Designing a minibinder against a Bosea cupin protein

The target was a cupin type-2 domain-containing protein from the bacterium Bosea, possibly just one domain of it.

Target sequence: MQVFDHNTQPLEKWRDGVMTLMRVSATVQSKQLCIFEQFCDPGLGAPMHLHAVEEVLEVFEGTAEIYLRNESMIVTANQSVLIPAGARHGFKNVGTGILRVRATLAAAIFEASYDDRNELSRRYVPEDA

The site was a patch of loops, met by a helical minibinder of 63 residues.

Starting binder: EKKSEEEEIFIRRLEQYAKSYLEAKIENEEDFKNLMRFVFRNLTKEELKKFYEILEKVEEEER

The two are predicted to dock like this:
């Protein structure tokens, strides 16, 4: 049994004002799931993008405006959004404190197609692959 | 072996992509078009070849 203790795991920068914590992915030999959290300063979050797998986006702290296709909703702690594969989505922190969200993807790596082509499309790919 | 585990992750994610692609084809036209673009933008030539092999196999099993 392998146990991952995230209490001592450092946050990493995903973009300015957005820190991340990798929980489970191919980098720890997951074969089917990628789970990570993002900690977003007010006004920041994830620009519009899509995945080729299903995603659950859950809010743990703060207030997000989550965009899915052509609509948006305010999502707060203990609420989740199911995002279909291929559906364009994004979110931003519309509160005054930190926004903490958890993303679960039905693939072992993070892979996305962003509207902004300057964004990094793959993460958590094992080294020396 | 570590290398065979990495190949499994590679294939399993492409299997998930193929299933999502086929589901979107019947569920949502816009999502399906986005997945077509995703595949051509994000996958390497080798990954794309494997993706189509998986699609063909899945379609045969559904018939």
């Amino acid at each position: 049994m392998q146990v991952f203790d995230h209490n001592t795991q450092p946050l990493e920068k995903w973009r300015d004002g957005v820190m991340t914590l990798m929980r489970v992915s191919a980098t720890v030999q997951s074969k089917q799931l990628c789970i990570f959290e993002q900690f977003c300063d007010p006004g920041l979050g994830a620009p519009m993008h899509l995945h080729a797998v299903e995603e659950v986006l859950e809010v743990f702290e703060g207030t997000a405006e989550i965009y899915l296709r052509n609509e948006s909703m305010i999502v707060t702690a203990n609420q989740s959004v199911l995002i279909p594969a291929g559906a364009r989505h994004g979110f931003k922190n519309v509160g005054t404190g930190i926004l903490r969200v958890r993303a679960t993807l039905a693939a072992a790596i993070f892979e996305a197609s962003y509207d902004d082509r300057n964004e990094l499309s793959r993460r958590y790919v094992p080294e020396d692959a | 072996e570590k290398k065979s585990e990495e190949e499994e992750i590679f294939i399993r994610r492409l299997e998930q992509y193929a299933k999502s692609y086929l589901e979107a084809k019947i569920e949502n036209e816009e999502d399906f078009k986005n997945l077509m673009r995703f595949v051509f933008r994000n996958l390497t030539k080798e990954e794309l070849k494997k993706f189509y092999e998986i699609l063909e196999k899945v379609e045969e099993e559904e018939r």

The binder's first helix reached from target A26 and K31 to V53 and E111, while its second covered target L50, A52, G86 and S113. All structures and binding outcomes here came from computation, and none were measured. Each design mutated the best binder so far, called the template.

1. F38K replaced a ring resting against target L50–A52 and E111–S113, and N42A removed a side chain hydrogen-bonded to the target's A112 backbone. Predicted affinity decreased sharply, and the binder could not be placed with confidence. Burying a charge, losing the hydrogen bond, or both may have been responsible.

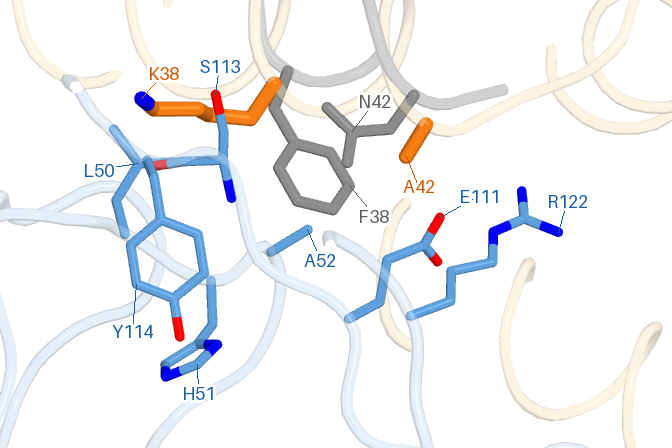
F38K and N42A, overlaid on the template's pose near target A52, E111 and S113, with old side chains gray, new ones orange and target residues blue. In every panel, a dashed line is a polar contact in that particular model; the text goes by what most predictions agree on, which may be fewer bonds.

2. L35W enlarged a leucine nestled against target A52, A85 and G86, while L43I altered a loop residue grazing target E111 and R122. The design came out far behind in the prediction, with no reliable pose. Tryptophan may have been too bulky so close to the target's backbone.

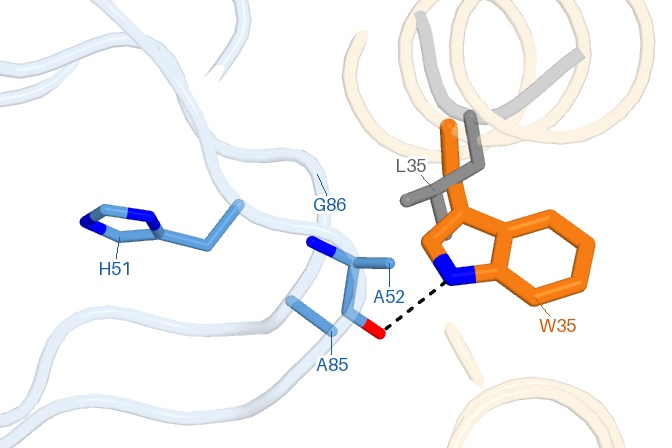
L35W beside target A52, A85 and G86.

3. I9M changed a first-helix contact with target A26 and K31, and E47Q neutralized the third helix's salt bridge to target R122. The modelled interaction got much weaker. M9 touched target P126 instead, Q47 made no lasting contact, and binder E8 and R13 also lost salt bridges, suggesting a wider disturbance.

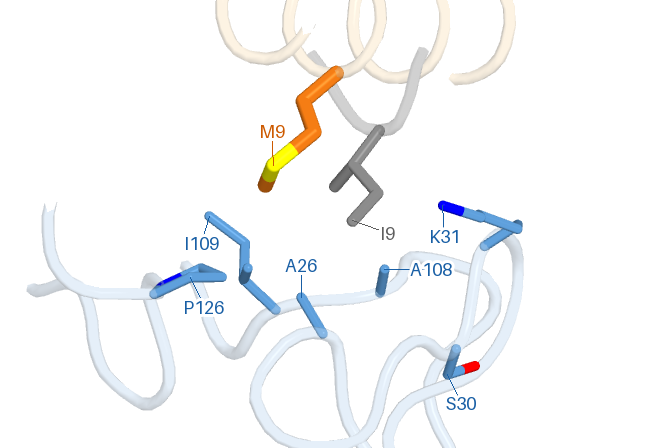
I9M among target A26, K31 and P126.

4. R41K replaced an arginine hydrogen-bonded to target S113 and the Y114 backbone, while K57E lay outside the interface. Together they were predicted to diminish binding. K41 turned to target N118, perhaps because lysine could not reproduce arginine's broad array of hydrogen-bond donors.

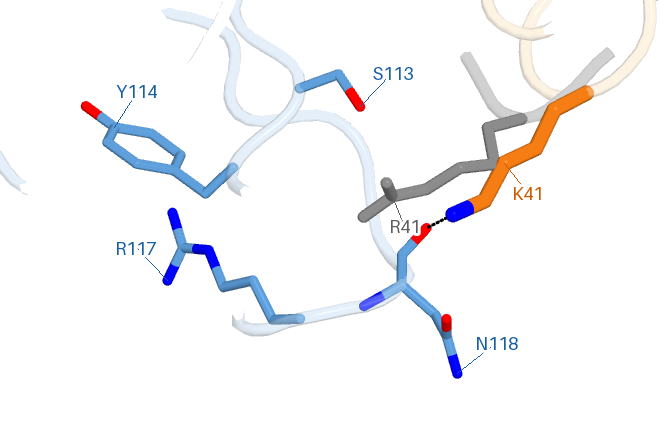
R41K with target S113, Y114 and N118.

5. In the first helix, E5R reversed a charge that brushed target Q29, and F10M replaced a ring with no stable target contact. Predicted affinity increased, and this design became the template. R5 hydrogen-bonded to target Q29, and M10 settled against target I109, V125, P126 and A129, although binder E8 lost target K31. Flexible methionine plausibly suited this nonpolar patch, but either mutation could have supplied the gain.

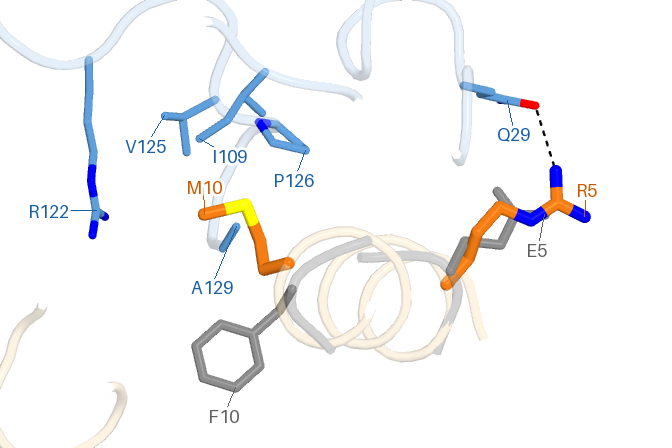
F10M and E5R near target Q29, I109 and V125.

6. N28Q lengthened a loop residue skimming target R69, and N34D charged an asparagine that touched target L50 and hydrogen-bonded to the G86 backbone. The prediction scored this far below the template. Q28 made no steady contact, and D34 lay against target L50 and R88 without the hydrogen bond, probably because aspartate lacks the amide donor.

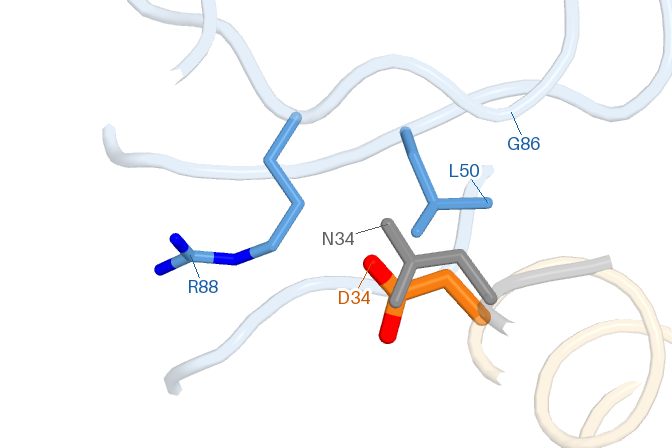
N34D beside target L50, G86 and R88.

7. E6N altered a contact with target P126, and E47I removed the acid paired with target R122. Predicted affinity decreased steeply, leaving no trustworthy pose. As in design 3, losing the charge at binder position 47 was a plausible cause, though never tested alone.

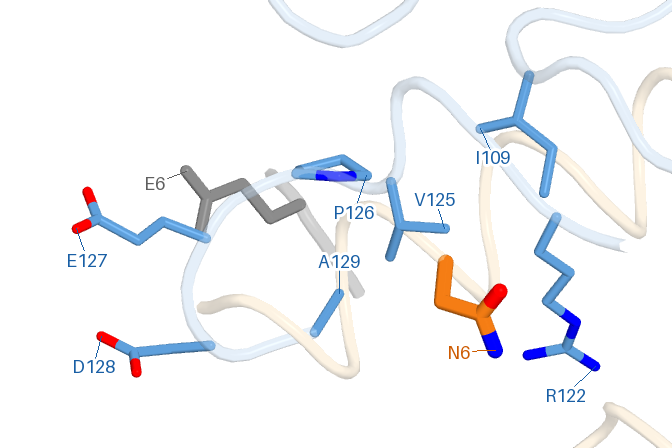
E6N, overlaid on the template's pose near target V125, P126 and D128.

8. E6D shortened the residue on target P126, while Q16E replaced a glutamine hydrogen-bonded to the backbones of target Q32 and A106. Predicted binding was essentially unchanged. D6 kept its contact, close to the like charge of target D128, and E16 only grazed the target, so those hydrogen bonds seemed dispensable.

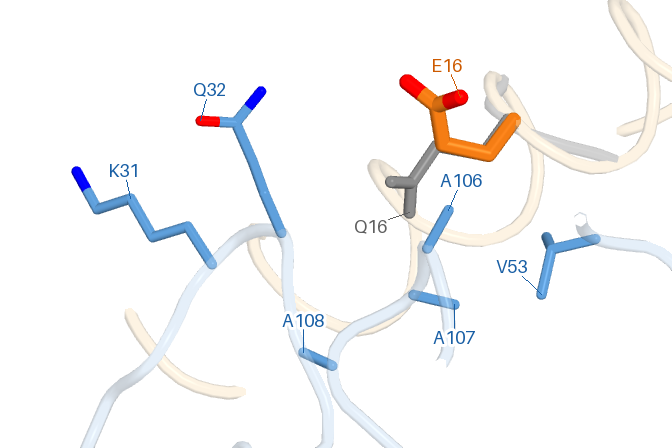
Q16E among target Q32, V53 and A106.

9. E6R reversed the charge beside target P126, and L35I reshaped the leucine on target A52, A85 and G86. The design came out about level in the prediction. R6 stretched along target V125–D128 while binder M10 lost target P126, possibly an even trade. I35 kept leucine's partners, as suited its similar size.

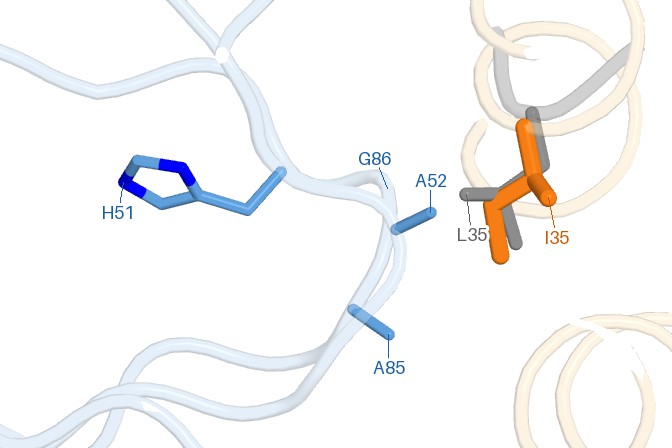
L35I against target A52, A85 and G86.

10. E6D, at the contact with target P126, was paired with N28D, at the fringe of target R69. The modelled interaction held steady. D6 stayed on the proline, and D28 apparently remained too peripheral to form a salt bridge.

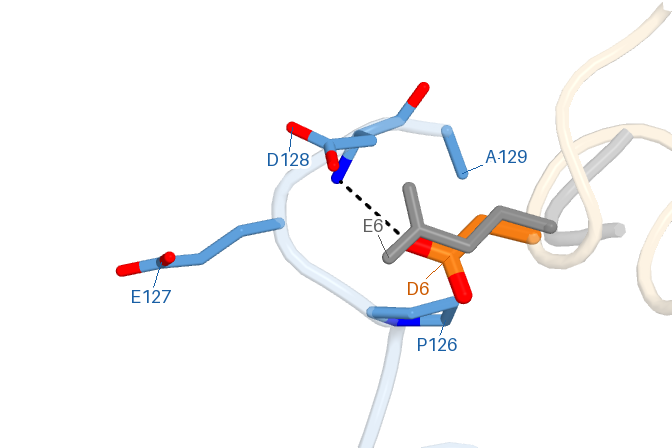
E6D near target P126 and D128.

11. E6R, again beside target P126, came with S20N, which changed a serine hydrogen-bonded to the target's A52 backbone. The pair was predicted to boost binding, and both entered the template. R6 lay along target V125, P126 and D128, while N20 kept the hydrogen bond and also reached target A85. Since design 9 had carried E6R without benefit, asparagine's longer reach may have mattered, though it was not isolated.

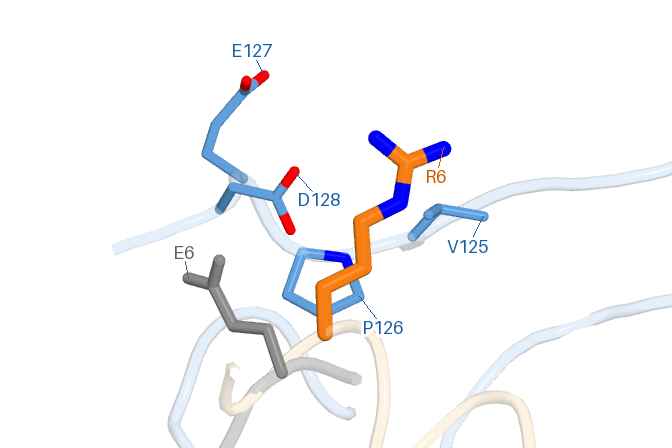
E6R alongside target V125, P126 and D128.

12. M10G removed the side chain lying on target I109, R122 and V125, and R12E reversed a charge resting on target K31. The design came out behind in the prediction. G10 lost those contacts, and E12 merely brushed target K31 and Q32. Lost packing and glycine's tendency to loosen helices could both have contributed.

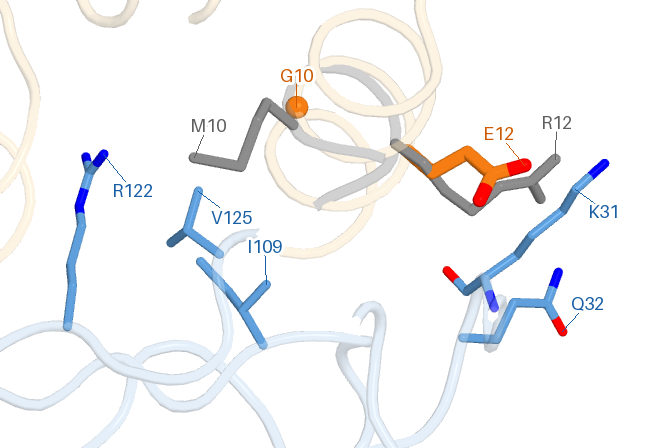
R12E and M10G with target K31, I109 and V125.

13. M10Y replaced the same methionine on target I109, R122 and V125, while N28D returned near target R69. The modelled interaction got weaker. Y10 retained only target V125, and D28 stayed marginal. Because N28D had been tolerated in design 10, a poorly fitting rigid ring was the likelier cause.

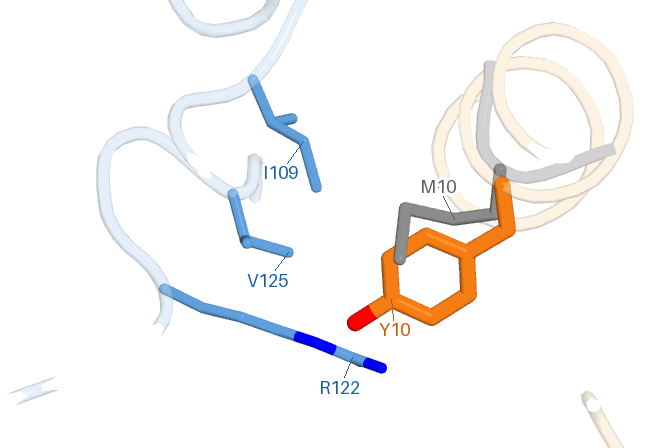
M10Y beside target I109, R122 and V125.

14. I9V trimmed a contact with target A26, and R13V removed an arginine that touched target I109 and formed a salt bridge with E111. Predicted affinity stayed about the same. V9 touched target A26 and P126, and V13 kept target I109. Relief from repulsion by target R122 may have offset the lost bridge.

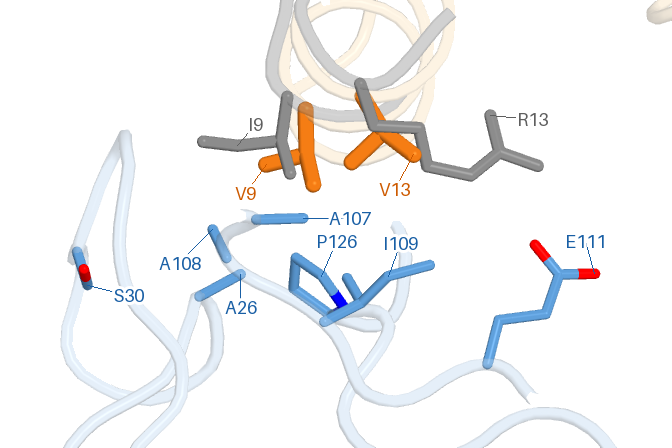
I9V and R13V among target A26, I109 and E111.

15. F38Y added a hydroxyl to the ring between target L50–A52 and E111–S113, and R41Y replaced the arginine bonded to target S113 and Y114. In the prediction, this scored below the template. Y38 gained a hydrogen bond to target E111 but lost H51, and Y41 disengaged. As in design 4, losing arginine's hydrogen bonds was a likely cost.

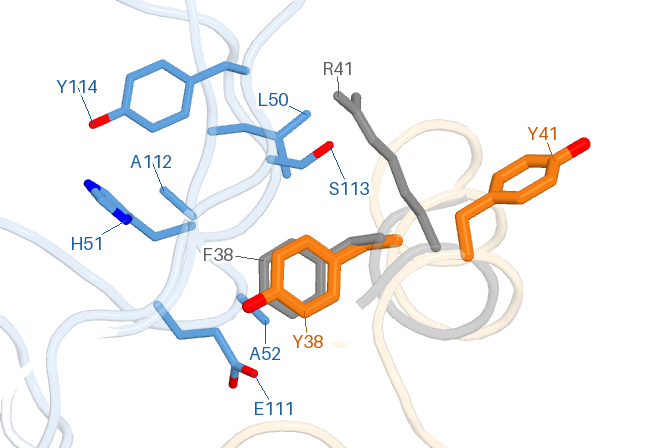
F38Y and R41Y near target H51, E111, S113 and Y114.

16. Q16R changed a residue now resting on target V53, and E46K reversed a charge with no regular target partner. Predicted binding hardly moved, and the template stood. R16 still touched target V53 and K46 found no partner, so the new charges apparently added little.

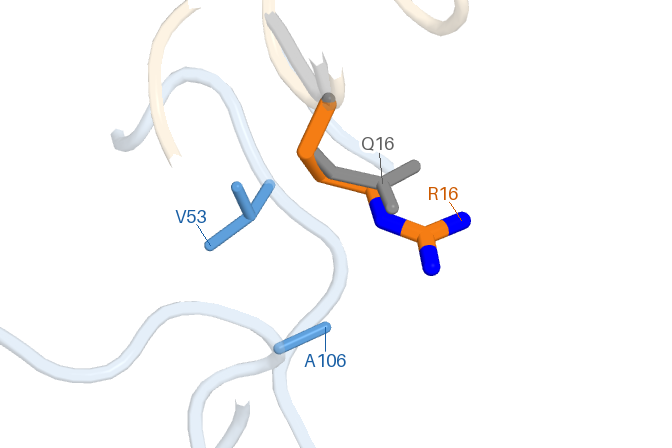
Q16R beside target V53 and A106.

Design 11 was the best overall, carrying E5R, E6R, F10M and S20N. It came out ahead of the starting binder in the prediction, with a confidently modelled interface.

Final binder: EKKSRREEIMIRRLEQYAKNYLEAKIENEEDFKNLMRFVFRNLTKEELKKFYEILEKVEEEER

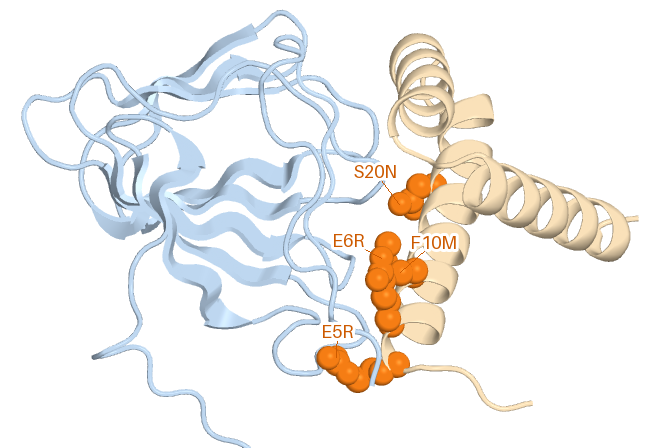
The final complex, with the target pale blue, the binder pale orange and side chains differing from the start as orange spheres.

Mutations always came in pairs, so preferences at single positions remained inferences. On the binder's second helix, the predictions favored an amide at 34 for target G86, a medium aliphatic side chain at 35, and phenylalanine at 38 between the target's loops. They also favored arginine at 41 and asparagine at 42 for hydrogen bonds to target A112–Y114, plus an acid at 47 facing target R122. On the first helix, they favored flexible methionine at 10 for target I109 and V125, asparagine at 20 for target A52 and A85, and arginines at 5 and 6. Binder positions 13 and 16 were more forgiving. The predictions argued against a charge at 34 or 38, great bulk at 35, glycine or an aromatic ring at 10, and giving up binder R41 or E47.